Side-chain substitutions in a minibinder against a Skp1-related protein

The target is the Skp1-related protein of Ditylenchus destructor: MSEDYVVDVHTNDGKVVKVDFEAMKQSLLFRDMLDALSIDSRETGRVEFPVQKINAATMDNVAEWCRNHVGAPEPVIQEKPDTKERIWFDFNEWESKFFQELEVQEIIDLASAADYLQVAALYLYCCQELARRMREVNLDPVKIREMFNLEDDLTDEEKKEIQEKNVWINY

The starting design is a helical minibinder of 85 residues: DFKKLIKLFKKLLNADEDEKKKVFKEFIDELKKLADDFGDNKLLKLFAEIIQFLNSNGEDDEDSRAYIIWAMFDVIREIVKKAMQ

This is the structural model for those sequences.
Amino acid sequence: MSEDYVVDVHTNDGKVVKVDFEAMKQSLLFRDMLDALSIDSRETGRVEFPVQKINAATMDNVAEWCRNHVGAPEPVIQEKPDTKERIWFDFNEWESKFFQELEVQEIIDLASAADYLQVAALYLYCCQELARRMREVNLDPVKIREMFNLEDDLTDEEKKEIQEKNVWINY
Amino acid sequence: DFKKLIKLFKKLLNADEDEKKKVFKEFIDELKKLADDFGDNKLLKLFAEIIQFLNSNGEDDEDSRAYIIWAMFDVIREIVKKAMQ
């Protein structure tokens, strides 16, 4: 592959992640940067892309997703017409394995990166996978708080007041 | 406004199926508005999307829906409290 088709992504931990140009173009943020700088993607040999909100490990995962989705159609949110309930995406074998190898925190980081980079398909797939994992723990609020590193910082008084005002929650 | 979320949540529990769809949409819209109010809070935005995926039509199970609503609202309350700090 020619050096003319590589993006040097400068991550917030001081590393450089090299991403194929066509893979990186799935990021709307990247495409907007090219347009703002009037860079003709066919004429440049190398493009520098600083991402101040993303570390190299997370950017590697973004790159892997993007390399395997070059040319993929944009995701379409579908709902059942009567109930307006969301129809889940049907993960293919590669997508299932990709997420199976990630811990919850890595998926949360990946979702944040996809939102920042505006990689819409990746963001939606991360959200669906997080929903699936929440269902695996039966939506247990304790386990969900652990997934997101949310400590229970309510005082005993606050918990009692909330419980008394929301008596139905306990049933 | 968090009080509005509580009102919508209680309304959702008492709504029939047609009203549930409308109230659920209002709940998601208000949650997204709260995310904007807290400086585009990424975690609230993320939960708004996750909740929409959790609102998938599996088997129609009244107890399951009540539990989903309860669990998500409790977690949302913790996220909002943390964002206010």

The site centres on a largely hydrophobic helical surface of the target, running from Tyr123 to Phe148. On one side lies a charged loop, Glu79 to Phe89, and on the other an acidic stretch leading to the C-terminus. The binder lays helix 3 across the centre and helix 4 along target Leu139, Ile144 and Leu150.

All structures and binding effects described here are computed, and none is measured. Each step modifies the parent sequence, meaning the best design so far. Substituted residues belong to the binder, and their contact partners to the target.

1. The first step puts leucine in place of Phe73, a helix 4 residue without a stable target contact. Judged against the parent sequence, the substitution confers improved predicted binding and is carried forward. Leucine has no lasting partner either, but binder Leu46 now meets target Phe148, and binder Ser56 hydrogen-bonds to target Trp88. The benefit may be indirect, arising from how the binder's helices settle together.

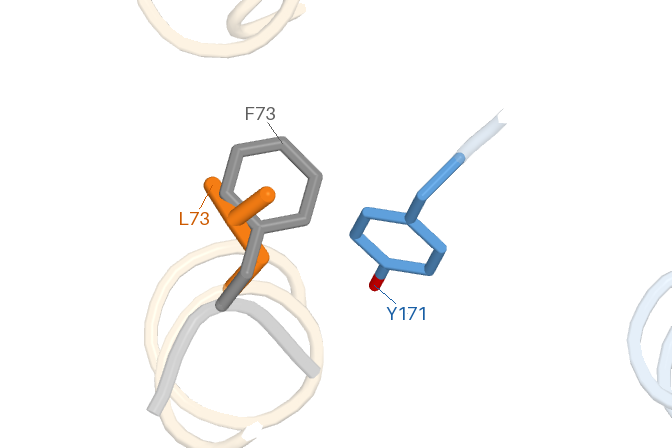
Leucine (orange) in place of Phe73 (gray), with target Tyr171 (blue). The close-ups each come from a single predicted structure, whose polar contacts are dashed; some don't hold up in repeat predictions, and the text doesn't count them.

2. Tyrosine is tried in place of Arg77, which rests against target Leu154 from helix 4. With this substitution applied, predicted binding is greatly reduced. The ring contacts Ile162 instead, and removing a positive charge beside the target's acidic stretch may be costly.

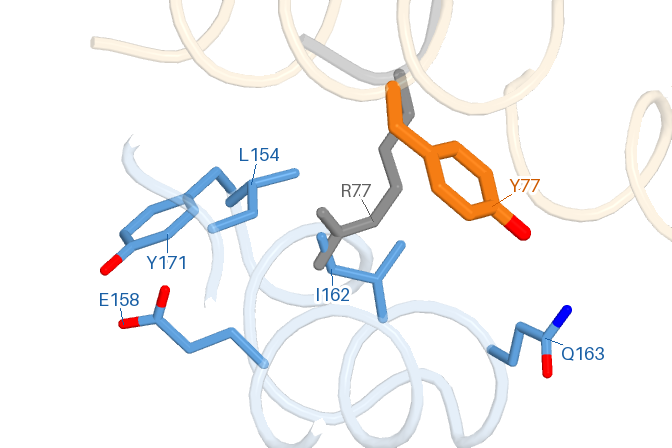
Tyrosine in place of Arg77, with target Leu154, Glu158 and Ile162.

3. Helix 4 receives isoleucine in place of Ala66 and lysines in place of Tyr67 and Trp70. Ala66 touches target Trp168, Tyr67 meets Leu139 and hydrogen-bonds to the Asn138 backbone, and Trp70 has no consistent partner. So modified, the binder is expected to bind better, and it becomes the parent sequence. Lys67 lies against Asn138 and Leu139, Lys70 grazes Ile169 and Tyr171, and Ile66 makes no stable contact. In helix 2, binder Lys21, Phe24 and Lys25 gain interactions with the charged loop. These may contribute, but no single substitution can be credited.

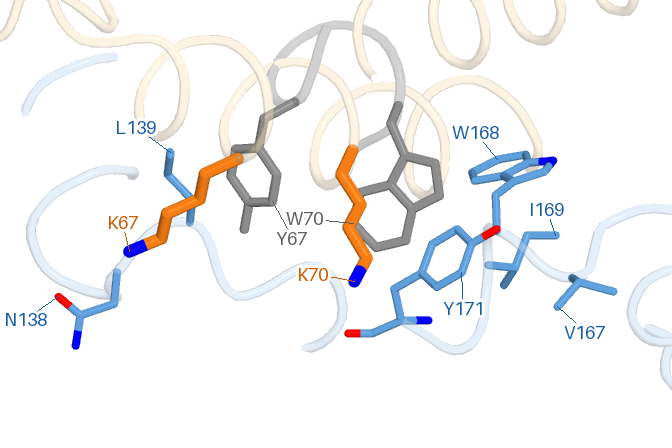
Lysines in place of Tyr67 and Trp70, with target Asn138, Leu139, Ile169 and Tyr171.

4. Serine stands in place of Ala71, which touches target Leu139 from helix 4. The variant roughly keeps its predicted affinity and is not adopted. Serine retains the contact and adds a hydrogen bond to the Leu139 backbone, perhaps only repaying the cost of taking its hydroxyl out of water. The recently gained helix 2 interactions disappear, so their loss alone need not be damaging.

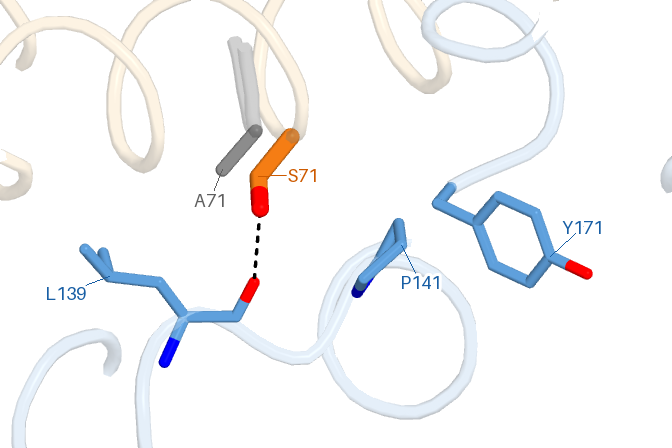
Serine in place of Ala71, with target Leu139 and Pro141.

5. Helix 1 takes glutamate in place of Lys10, which lies against target Trp168. Relative to the parent sequence, this confers greatly diminished binding in the model. Glutamate contacts Lys165 instead. Lysine's long, positively charged side chain probably suits the electron-rich indole better than a carboxylate does.

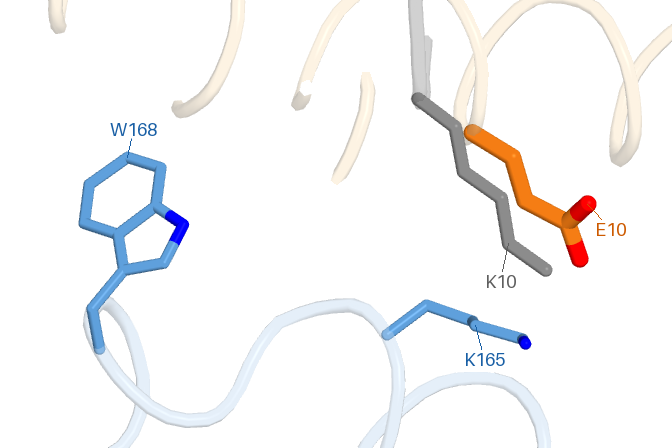
Glutamate in place of Lys10, with target Lys165 and Trp168.

6. Glutamate is introduced in place of Phe53, whose ring projects from helix 3 among target Arg86, Trp88, Phe89, Cys127 and Gln128. With this change, binding is predicted to be much reduced. Glutamate forms a salt bridge with Arg86 and a hydrogen bond to Trp88, but loses the packing against Trp88 and Phe89. Polar bonds apparently cannot replace a ring in this aromatic pocket.

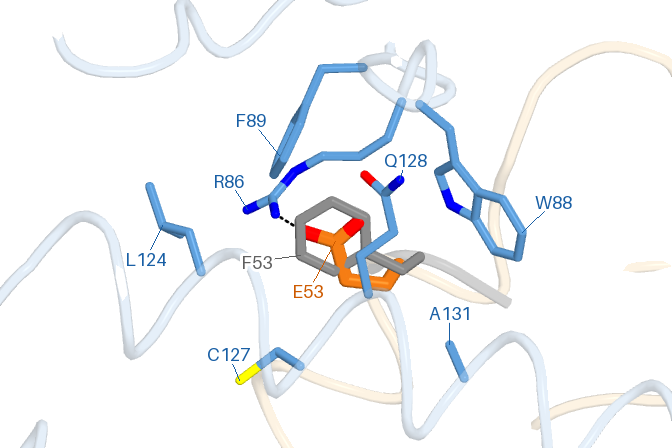
Glutamate in place of Phe53, with target Arg86, Trp88 and Phe89.

7. This step puts tyrosine in place of Ile6, another helix 1 contact of target Trp168. The resulting binder is expected to bind far worse. Tyrosine finds no stable partner, which suggests that the larger ring does not fit where the branched aliphatic side chain sits.

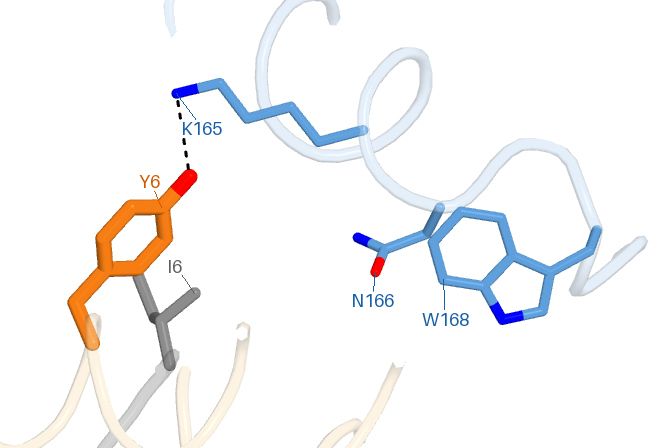
Tyrosine in place of Ile6, with target Lys165, Asn166 and Trp168.

8. Glutamates in place of Lys10 and Phe53 are combined with lysine in place of Arg77. The original residues lie, respectively, against target Trp168, in the aromatic pocket and near the like-charged Arg145. The variant loses much of its predicted affinity. Lys77 hydrogen-bonds to the Ile169 backbone, but Glu10 has no lasting contact and Glu53 again lacks the aromatic packing. Each glutamate is unfavorable alone, so the lysine's effect cannot be read.

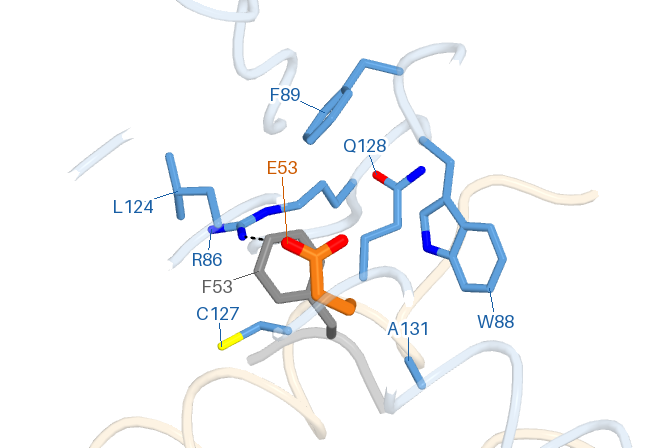
Glutamate in place of Phe53, with target Arg86, Trp88, Cys127 and Gln128.

9. The binder receives valine in place of loop residue Asn57 and, in helix 4, lysine in place of Arg65 and asparagine in place of Lys70. Asn57 brushes target Trp88 and Arg135, Arg65 pairs with Glu85, and Lys70 grazes Ile169 and Tyr171. Judged against the parent sequence, the set confers diminished predicted binding. Val57 nestles into the charged loop, Lys65 keeps the salt bridge, and Asn70 skims Pro141 and Asn166. These contacts do not explain the decline.

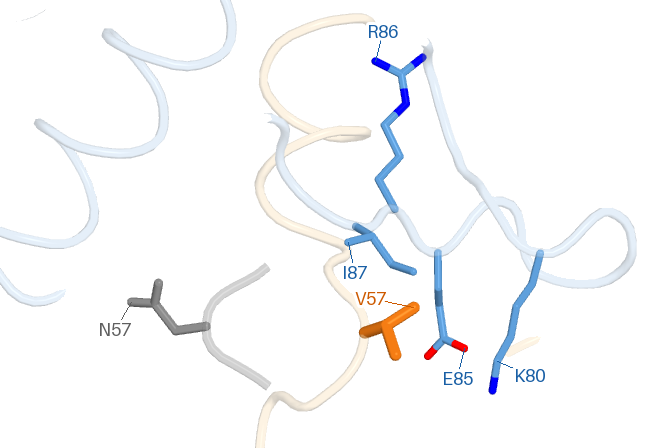
Valine in place of Asn57, with target Lys80 and Glu85 to Ile87, the parent binder overlaid on the new pose.

10. Helix 3 takes alanine in place of Leu46 and isoleucine in place of Phe47, while helix 4 takes glutamate in place of Leu73. Leu46 covers target Tyr123 and Leu130, Phe47 covers Met134, Ile144 and Phe148, and Leu73 has no regular partner. With these applied, modelled binding is sharply reduced. Ala46 offers only a backbone hydrogen bond to Tyr123, Ile47 reaches only Phe148, and Glu73 touches Trp168. Thinner hydrophobic packing is a likely cause, although the new charge may share responsibility.

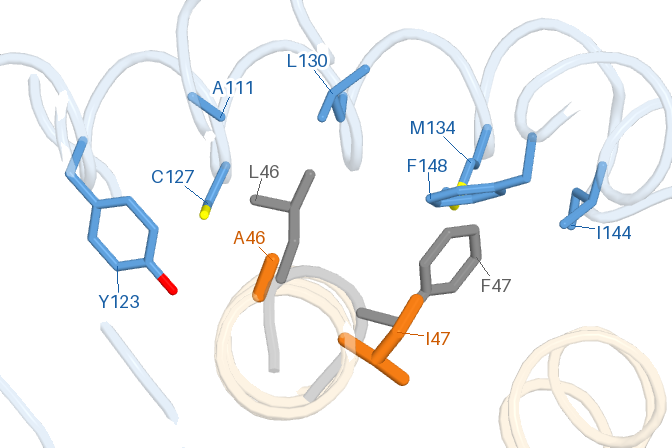
Alanine in place of Leu46 and isoleucine in place of Phe47, with target Tyr123, Leu130, Met134 and Phe148.

11. Alanine is set in place of Lys25, which extends from helix 2 along target Asp82, Thr83 and Lys84 and hydrogen-bonds to the Pro81 backbone. This binder is expected to bind worse. Alanine still touches Thr83 and Lys84, but probably holds the loop less well because its side chain cannot form hydrogen bonds.

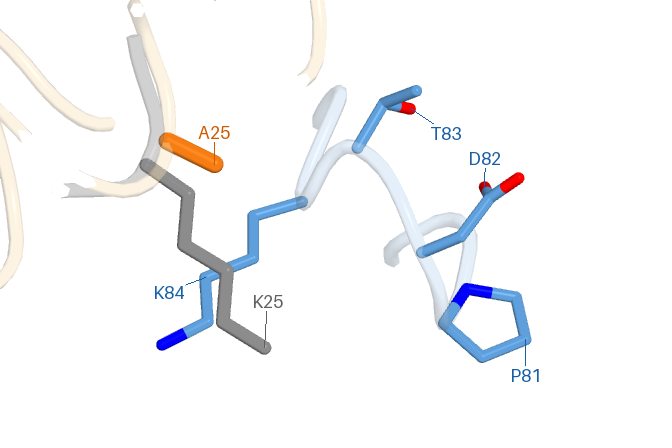
Alanine in place of Lys25, with target Pro81 to Lys84.

12. Lysine in place of Arg65 is now tested alone; the arginine pairs with target Glu85 close to target Lys80. The variant loses predicted affinity. The salt bridge survives, so charge alone seems insufficient. Arginine's broad guanidinium group may engage the carboxylate better, though the contacts do not establish this.

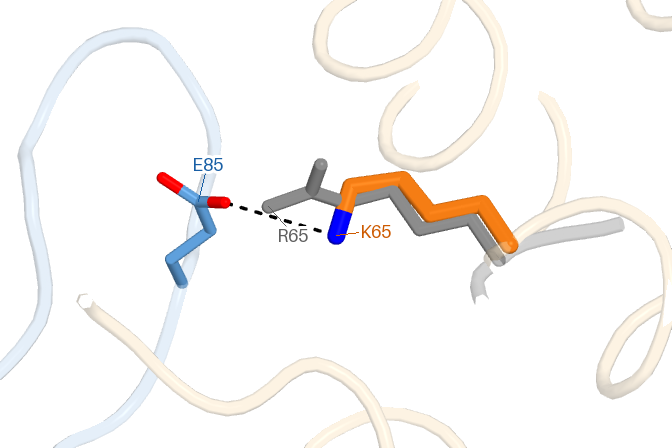
Lysine in place of Arg65, with target Glu85, the parent binder overlaid on the new pose.

13. This step combines arginine in place of Lys10, lysine in place of Glu49 and leucine in place of Arg65. Lys10 touches target Trp168, Glu49 on helix 3 forms a salt bridge with Arg86, and Arg65 forms one with Glu85. Compared with the parent sequence, the combination confers far weaker predicted binding. Arg10 and Leu65 lack stable contacts, and Lys49 brings a positive charge beside Arg86. Lost charge complementarity probably contributes, though the effects cannot be separated.

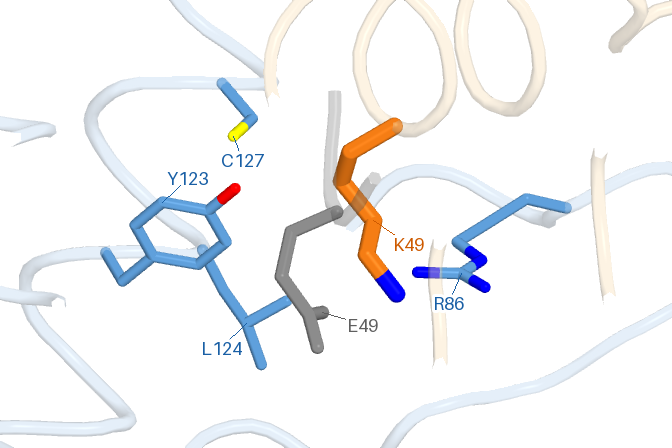
Lysine in place of Glu49, with target Arg86, Tyr123, Leu124 and Cys127.

14. Asparagine in place of Lys25 accompanies two helix 3 substitutions, valine in place of Ile50 and lysine in place of Gln52. Lys25 and Gln52 hydrogen-bond to the charged loop, while Ile50 sits among target Cys127, Leu130, Ala131 and Met134. With these applied, computed binding is roughly maintained, and the parent sequence stands. Val50 loses Met134, and Lys52 keeps a backbone bond to Arg86 despite their like charges. Asn25 hydrogen-bonds to target Thr83 and the backbone of Asp82 and Lys84, possibly offsetting losses elsewhere.

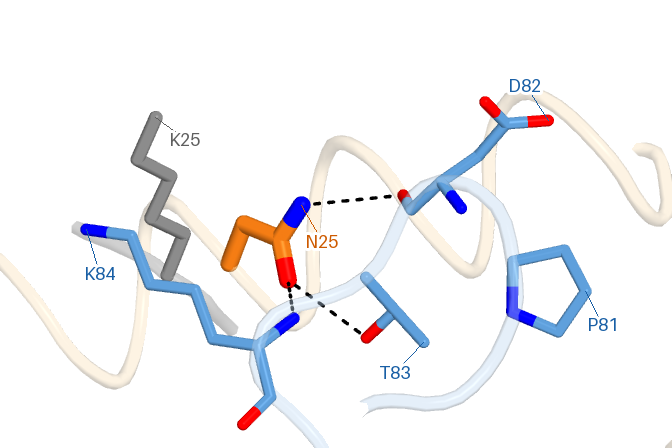
Asparagine in place of Lys25, with target Pro81 to Lys84.

15. Helix 2 receives lysine in place of Phe24, which leans on target Glu85. So altered, the binder is expected to bind far worse. Lysine touches target Thr83 and even forms a salt bridge with Glu85, but binder Gln52 loses hydrogen bonds to target Glu79 and Lys84. The ring may help to shape the surface that receives the loop.

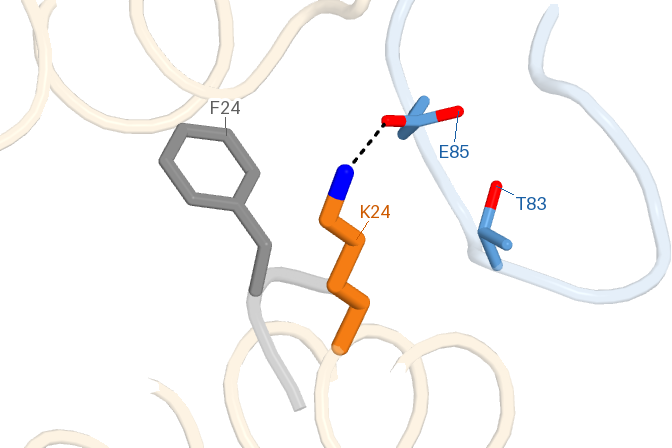
Lysine in place of Phe24, with target Thr83 and Glu85, the parent binder overlaid on the new pose.

16. The substitutions are glycine in place of Asp29 in helix 2, leucine in place of Phe53 in the aromatic pocket, and alanine in place of loop residue Glu59. The two acids form salt bridges with target Lys84 and Arg135, respectively. The variant loses much of its modelled affinity. Both bridges vanish, and leucine keeps most pocket contacts but misses Phe89. Any of these losses could matter, as could glycine's tendency to weaken helices.

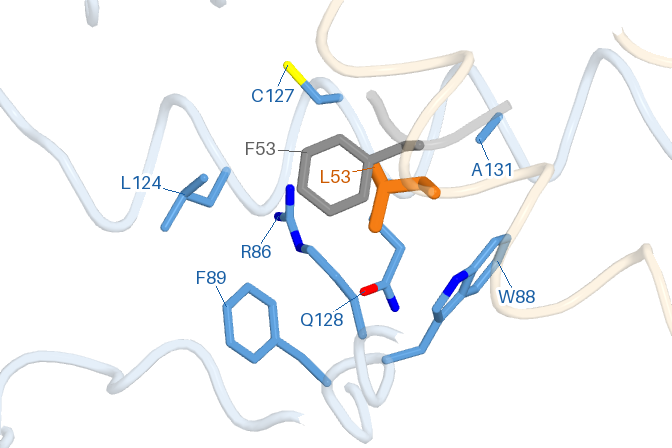
Leucine in place of Phe53, with target Arg86, Trp88 and Phe89.

17. Glutamine is tried in place of Phe53, the neighbor of target Trp88 and Phe89. Judged against the parent sequence, it confers greatly diminished predicted binding. Glutamine hydrogen-bonds to Arg86 and Gln128 and still touches Trp88, but leaves Phe89 and Cys127. Since a neutral replacement also suffers, the missing ring is the likeliest common cause at this position.

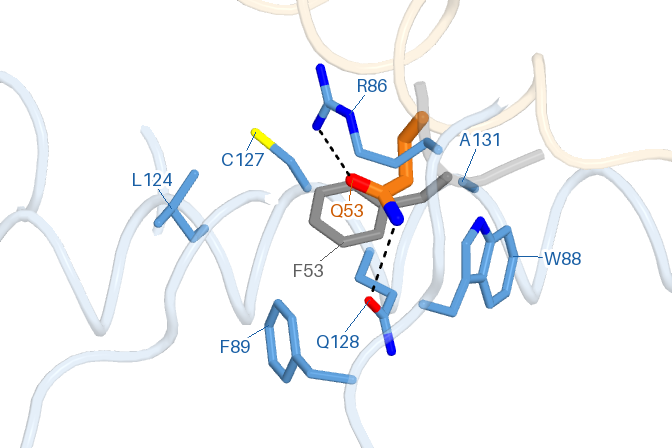
Glutamine in place of Phe53, with target Arg86, Trp88, Phe89 and Gln128.

18. The binder takes phenylalanine in place of Leu13 in helix 1, leucine in place of Ile50 in helix 3, and serine in place of Lys81 in helix 4. Leu13 grazes target Tyr171, Ile50 occupies the hydrophobic centre, and Lys81 forms salt bridges with Asp153 and Glu158. With these applied, predicted binding is strongly reduced. Phe13 has no stable partner, Leu50 keeps the central contacts and adds Phe148, and Ser81 only brushes Ile162. The lost salt bridges are a plausible cause, but are not tested separately.

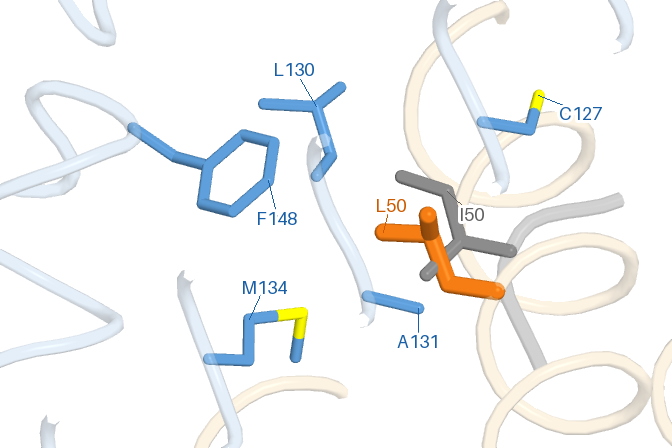
Leucine in place of Ile50, with target Cys127, Leu130, Met134 and Phe148.

The best design is that of step 3, which carries Ile66, Lys67, Lys70 and Leu73. It is predicted to bind far better than the starting design, and its interface is modelled with confidence.

Its sequence is: DFKKLIKLFKKLLNADEDEKKKVFKEFIDELKKLADDFGDNKLLKLFAEIIQFLNSNGEDDEDSRIKIIKAMLDVIREIVKKAMQ

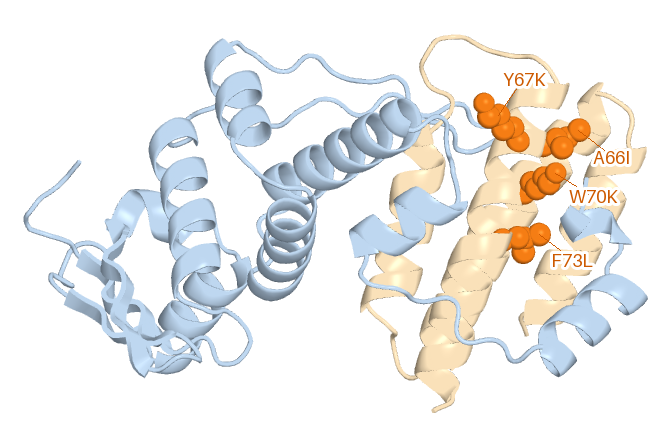
The final complex, with the target pale blue, the binder pale orange and the side chains that differ from the start as orange spheres.

Against this target, the predictions favor a hydrophobic face on helix 3, with binder Leu46, Phe47, Ile50 and Leu54 covering the central surface and Phe53 filling the pocket beside target Trp88 and Phe89. Single substitutions also support binder Ile6 and Lys10 against target Trp168 and, along the charged loop, a ring at position 24, a hydrogen-bonding side chain at 25 and arginine at 65. Helix 4 does better with leucine than phenylalanine at 73, and with Ile66, Lys67 and Lys70 as a group.

Less directly, the predictions favor complementary charges around the rim: binder Asp29, Glu49 and Glu59 facing target Lys84, Arg86 and Arg135, and binder Arg77 and Lys81 toward the acidic stretch. They weigh against stripping bulk from the central hydrophobic residues, removing or reversing these charges, and exchanging a well-packed ring for a polar side chain, even one that gains a salt bridge.